# Shaping a minibinder against Cas2

The target is the bacterial CRISPR-associated endoribonuclease Cas2.

Target sequence: MFIMVSYDIKDDVIRRRVQKIMEGFGERVQYSVFECLLTDSQYKTMKDKLQGIIDSSDSVRFYMLCDSCRKKIEYSGYNKILDDDQYFIV

Starting minibinder: SRLERIAERFARARGQPGGAPQFHRPSPDLVEISARVWDDPDPNSPDAIPRRERVTILRSEAELFVRLLYRRFRELGIEVGRRDELIAFVNRQ

Every structure here is a computed prediction, and every effect is judged from the modelled interface rather than measured.

## Around the target's C-terminal strand

The first candidate, R14E+F89K, is predicted to bind far worse than the start. In the starting binder, Arg14 lies against the target's Val90 and hydrogen-bonds to its backbone, while Phe89 rests on the target's Tyr87 and Phe88. The variant cannot be placed reliably. Charge reversal near the target's chain end and a lysine against aromatic rings are both plausible causes.

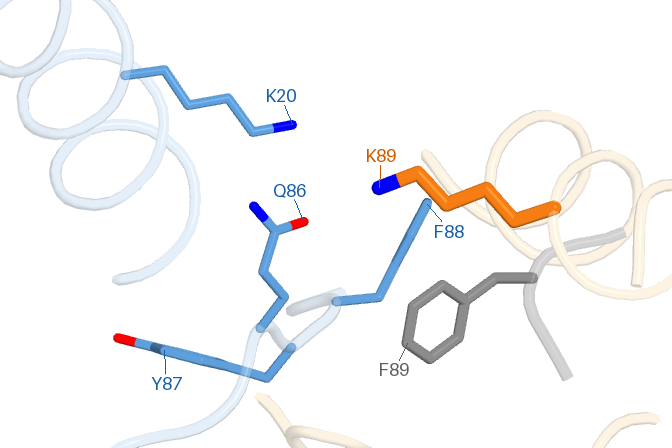
F89K overlaid on the earlier pose near target Tyr87 and Phe88, with the old side chain gray, the new one orange and target residues blue. Only one of the repeated predictions is pictured each time, with dashes for its possible hydrogen bonds; the text counts only contacts that most of the models share.

L86F+F89L is predicted to diminish binding. The binder's original Leu86 touches target Phe88 and Val90, next to the patch its Phe89 covers. Both replacements are hydrophobic, yet no dependable complex emerges, which suggests that shape matters here as well as greasiness.

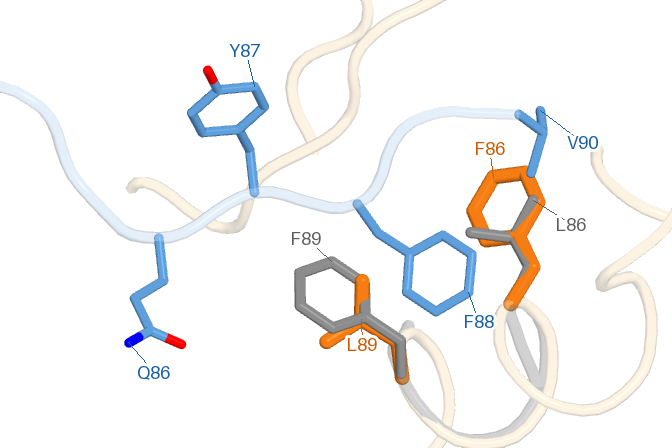
L86F+F89L overlaid on the earlier pose, beside target Tyr87, Phe88 and Val90.

For Q22M+R82G, the predicted effect is negative. Binder Gln22 starts out against target Tyr87 and Ile89, and binder Arg82 against target Phe88. Glycine leaves no side chain to cover that ring, but the variant's placement is too uncertain to blame either substitution.

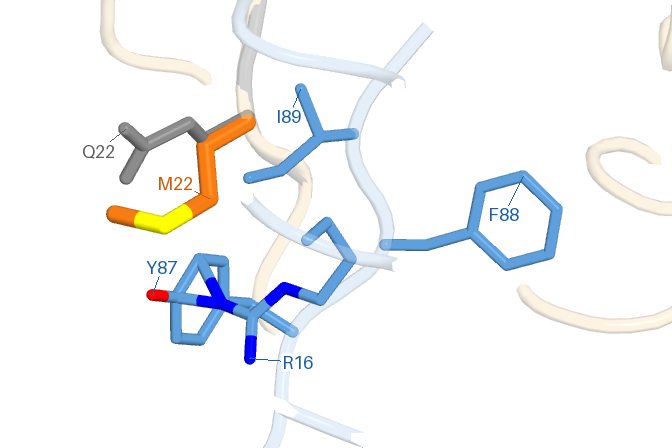
Q22M superimposed on the earlier pose, near target Tyr87, Phe88 and Ile89.

R82M+E85K+F89L is predicted to bind worse. All three original binder residues touch target Phe88, so the candidate may disturb too much of that ring's surroundings, although no trustworthy pose shows how. The starting design remains the running best.

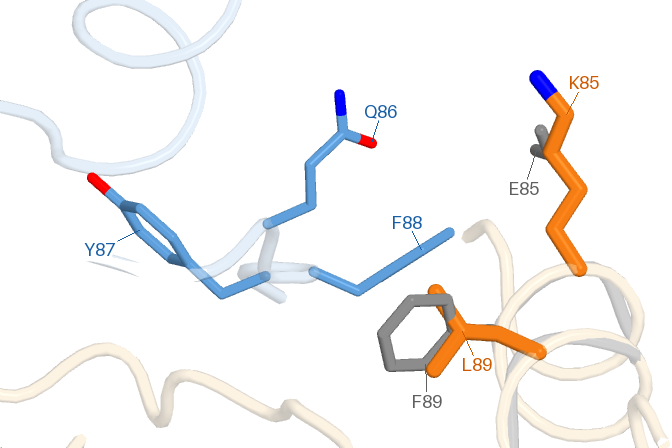
E85K and F89L set onto the earlier pose, with target Gln86, Tyr87 and Phe88.

P21V+H24R+V80M is predicted to boost binding and becomes the running best. Binder Val21 keeps proline's backbone hydrogen bond to target Val90, though not its packing. Binder Arg24 lies on target Tyr87, where histidine touched both that ring and Asp85. The binder's longer Met80 still meets target Val90, which gains binder Phe73 as a neighbor and loses Leu86. A better fit around this valine may help, but no single substitution can take the credit.

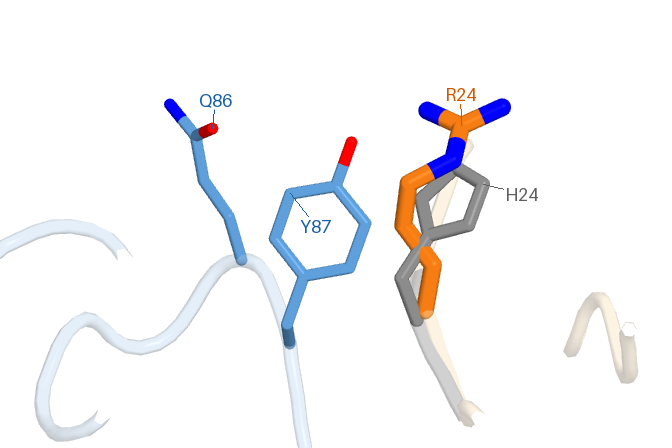
H24R beside target Gln86 and Tyr87, with the old binder overlaid on the new pose.

## The patch around target Gly24 and Phe25

With R36L+F73L+R82K, predicted binding is about unchanged, so the running best stays. Binder Leu36 keeps arginine's contact with target Phe25 and trades Gly24 for Gln42. Binder Leu73 loses its hold on target Val90, while Lys82 covers target Phe88 as arginine did. Elsewhere, binder Gln22 and Trp38 pick up target Leu37 and Phe25, respectively, so gains and losses may cancel.

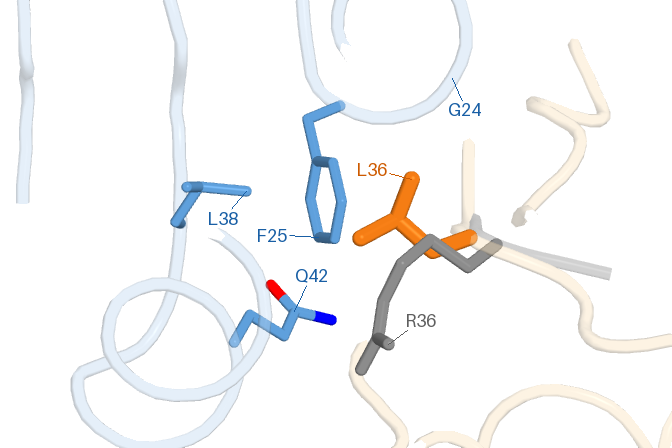
R36L near target Gly24, Phe25 and Gln42, with the old binder superimposed.

Q22I+R36Q+R52L is predicted to bind better, and all three substitutions are carried forward. Binder Ile22 gives up a hydrogen bond to target Glu27 and contact with Tyr87 to sit against the hydrophobic Leu37 and Ile89. Binder Gln36 stays on target Phe25 and hydrogen-bonds to the backbone of Gly24. Binder Leu52 exchanges arginine's salt bridge with target Glu27 for contact with Gly24 and Gly26. Glycines leave the backbone exposed, so close packing may suit this patch better than long, charged side chains.

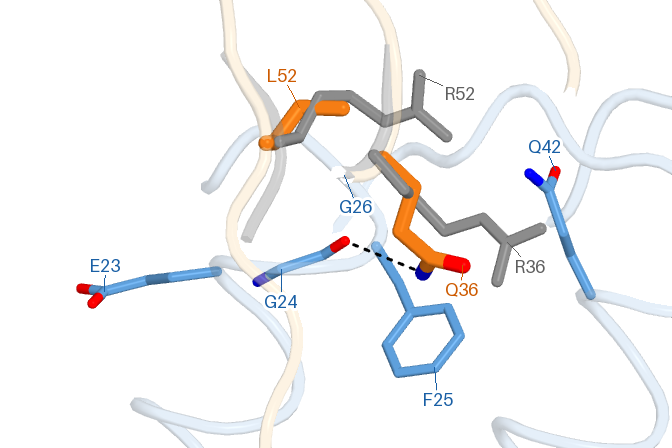
R36Q and R52L by target Gly24, Phe25 and Gly26, with the old binder superimposed.

The predicted effect of A20Q+P50S is negative. Binder Gln20 settles against target Thr39, Gln42 and Ile89, which alanine only grazed. Binder Ser50, however, replaces proline's packing on target Gly24 and Phe25 with a hydrogen bond to the Gly24 backbone. Binder Leu52 also leaves both target glycines, and Arg24 leaves target Leu37. The rigid proline may have been holding its loop against the patch.

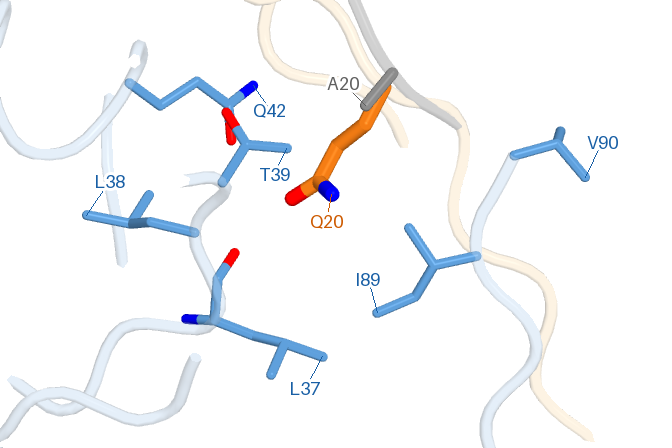
A20Q among target Thr39, Gln42, Ile89 and Val90.

## Target Ser41 to Lys49 and the neighboring surface

G18D+A35Q+F73L makes no real difference to predicted binding and is not kept. Where glycine only brushed the target, binder Asp18 hydrogen-bonds to target Thr39, Ser41 and Gln42. Binder position 35 makes no lasting contact as either residue, and target Val90 loses its packing with binder positions 73 and 14. That loss could offset the new polar contacts.

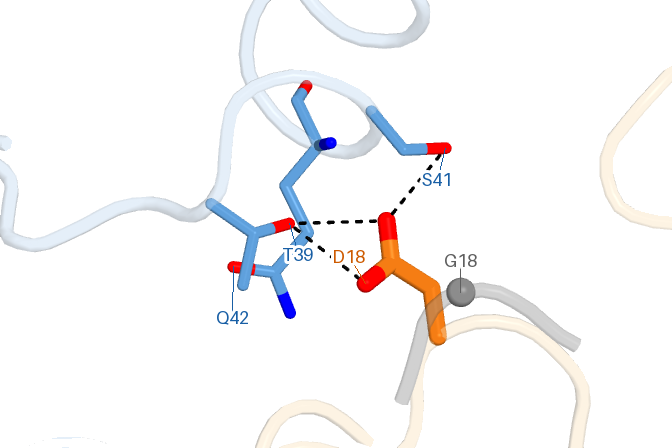
G18D next to target Thr39, Ser41 and Gln42.

V21T+F23W+Q36F is predicted to diminish binding. Binder Thr21 and Trp23 preserve the backbone pairing with the target, adding a hydrogen bond to its Val90 and packing on its Phe88, respectively. Binder Phe36 spreads over target Phe25, Gln42 and Thr45 but loses glutamine's bond to Gly24, and binder Trp38 comes off target Phe25. Crowding by the larger rings is one possible explanation.

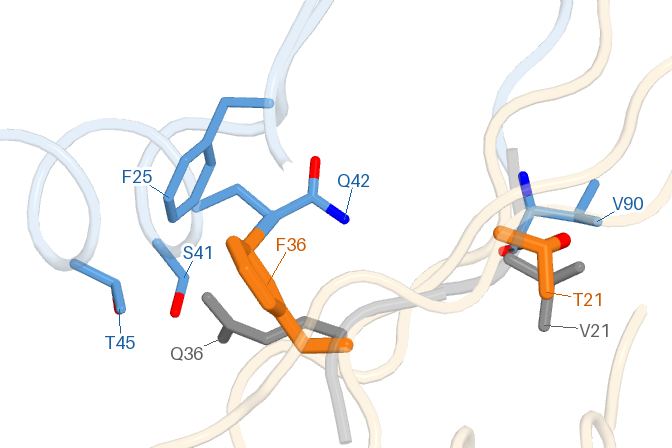
Q36F and V21T with target Phe25, Gln42, Thr45 and Val90, the old binder overlaid on the new pose.

A48V+P50A+L52V is predicted to bind worse. Binder Val48 lacks the backbone hydrogen bond that alanine made to target Lys49. The binder's smaller Ala50 and Val52 hardly reach the target, whereas proline and leucine together covered its Gly24, Phe25 and Gly26. Binder Ile22 and Arg24 also slip off target Leu37, and binder Gln36 off target Phe25, suggesting that this stretch supports a wider area.

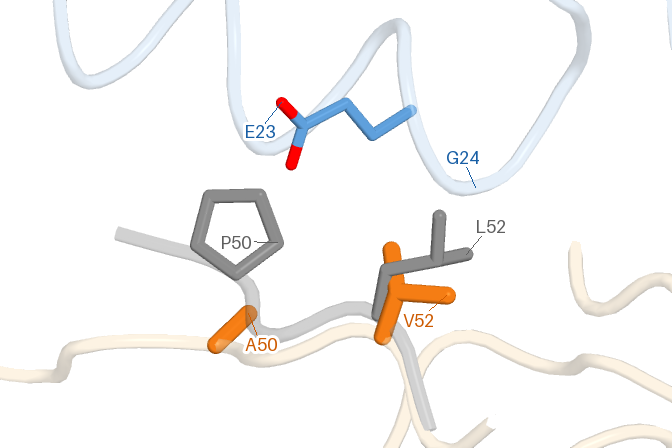
P50A and L52V near target Glu23 and Gly24, with the old binder superimposed.

For G18D+P26T, the predicted effect is positive, making this the running best. Binder Asp18 hydrogen-bonds to target Ser41 and, through its backbone, to Gln42. Aspartate generally suits the start of a helix like this one. Binder Thr26 pairs its backbone with target Leu82, where proline, which has no amide hydrogen to donate, only skimmed Asp83. Binder Arg24 gains a salt bridge to target Asp85. Since G18D also appeared in a neutral candidate, its own share is uncertain.

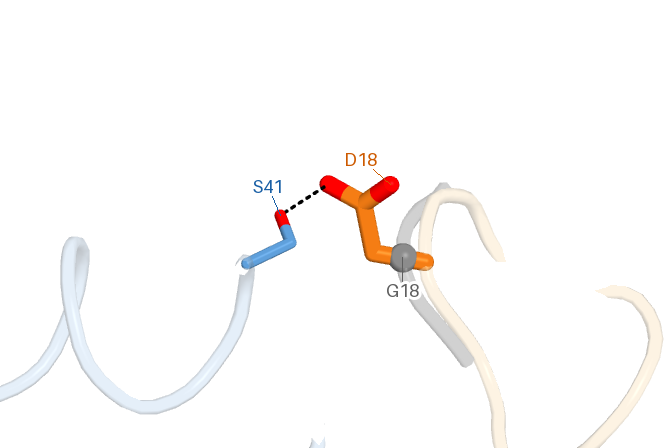
G18D beside target Ser41.

Predicted binding holds about level with V21I+Q36V+W38Y, and the running best stands. Binder Ile21 keeps the backbone bond to target Val90 and adds packing. Binder Val36 stays on target Phe25 without bonding to Gly24, and binder Tyr38 retains target Lys49 but not Thr45. Binder Pro50 gains target Ile21 and Lys49. The glutamine's hydrogen bond thus seems dispensable, at least in this combination.

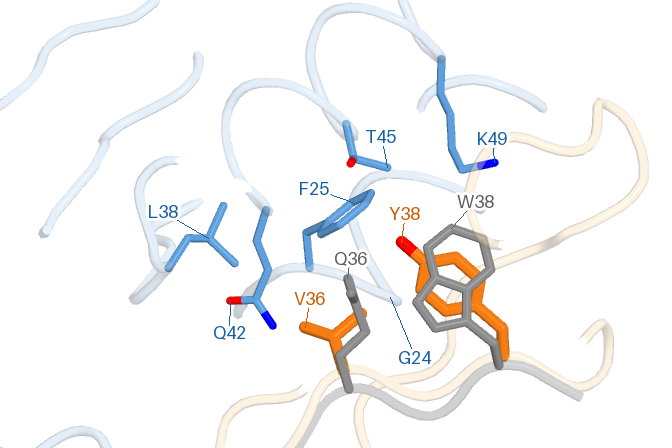
Q36V and W38Y near target Gly24, Phe25, Thr45 and Lys49.

## Along the target's tail, Lys80 to Val90

R51W+E85I has an essentially neutral predicted effect. Binder position 51 scarcely reaches target Gly24 as either arginine or tryptophan, and binder Ile85 lies on target Phe88 as glutamate did. Binder Arg82 gains a hydrogen bond to the backbone of target Ile89 while binder Met80 loses target Val90, apparently an even trade.

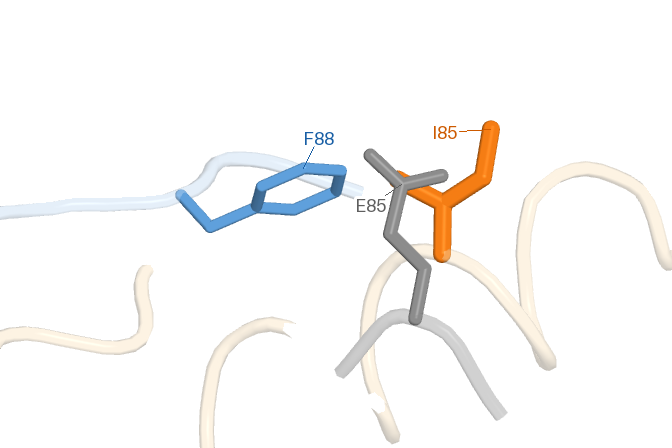
E85I against target Phe88.

R59H+E85I likewise leaves predicted binding about where it was. Binder position 59 has no stable target contact before or after, and binder Ile85 again meets target Phe88. The same trade at binder Arg82 and Met80 recurs, pointing to E85I as its source. Neither candidate is carried forward.

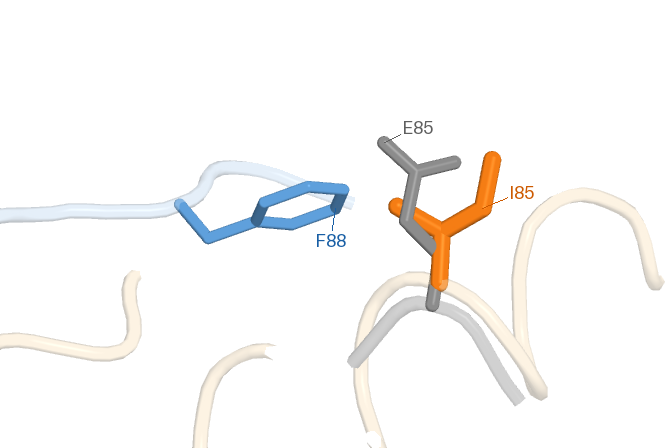
E85I and the neighboring target Phe88.

T26W+R82I is predicted to boost binding and becomes the running best. Binder Trp26 keeps threonine's backbone pairing with target Leu82, extends it to Asp83, and lays its broad ring on Lys80 and Ile81. Binder Ile82 covers target Val90 as well as the Phe88 that arginine touched. Both substitutions plausibly bury more nonpolar surface, outweighing any repulsion as binder Arg24 comes near target Lys80.

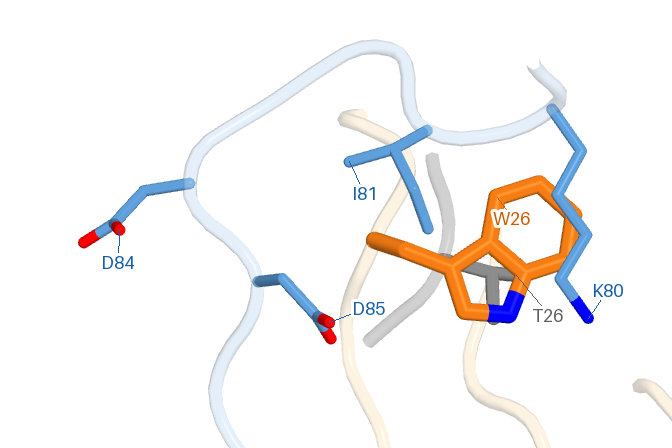
T26W with target Lys80, Ile81, Asp84 and Asp85.

E32R+I82V is predicted to bind worse. Binder Glu32 formed a salt bridge with target Lys80, whereas arginine pairs with target Glu27. Binder Trp26 loses target Ile81 and its backbone bonds to Leu82 and Asp83, and the binder's shorter Val82 keeps target Phe88 but not Val90. New contacts, including a salt bridge from binder Arg25 to target Asp84, do not compensate. The glutamate may help hold the target's loop in place, though the two substitutions cannot be separated.

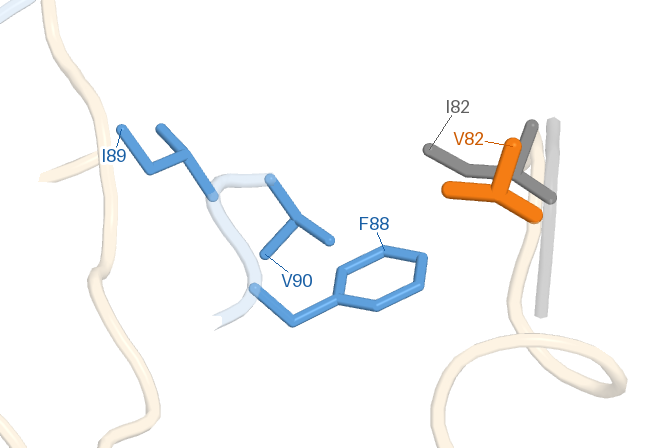
I82V beside target Phe88, Ile89 and Val90.

## The whole interface

The best design overall comes from the T26W+R82I candidate. Relative to the start it carries G18D+P21V+Q22I+H24R+P26W+R36Q+R52L+V80M+R82I, and it is predicted to bind far better, with a confidently modelled interface.

Final sequence: SRLERIAERFARARGQPDGAVIFRRWSPDLVEISAQVWDDPDPNSPDAIPRLERVTILRSEAELFVRLLYRRFRELGIEMGIRDELIAFVNRQ

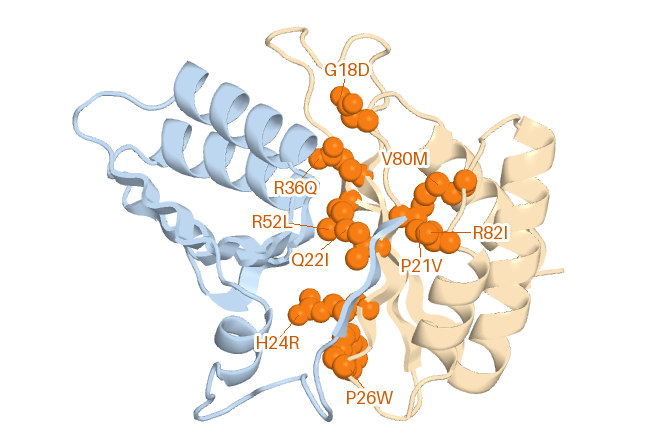
The final complex, with the target pale blue, the binder pale orange and side chains that differ from the start as orange spheres.

The predictions favor a binder that pairs backbone to backbone with the target's tail: binder Val21, Phe23 and Arg25 with target Val90, Phe88 and Gln86, and binder Trp26 with target Leu82 and Asp83. Around that pairing they favor hydrophobic cover. The binder's Met80, Ile82, Leu86 and Phe89, joined by Arg14, enclose target Phe88 and Val90. A branched side chain at binder position 22 meets target Leu37 and Ile89, and a large aromatic at 26 meets target Lys80 and Ile81.

On the target's Gly24 to Gly26 patch, the preferred binder residues are proline at 50, leucine at 52 and a moderately sized, uncharged side chain at 36. Polar partners complete the interface, with binder Asp18 at target Ser41, binder Arg24 at target Asp85, and binder Glu32 at target Lys80.

Because the substitutions came in groups, the warnings are inferences too. The predictions disfavor candidates that replace binder Phe89 or Pro50, reverse the charge at 14 or 32, shrink 52 or 82 to valine, or add bulk at 23 and 36 together. They show little to gain at binder positions such as 35, 51 and 59, which hardly reach the target.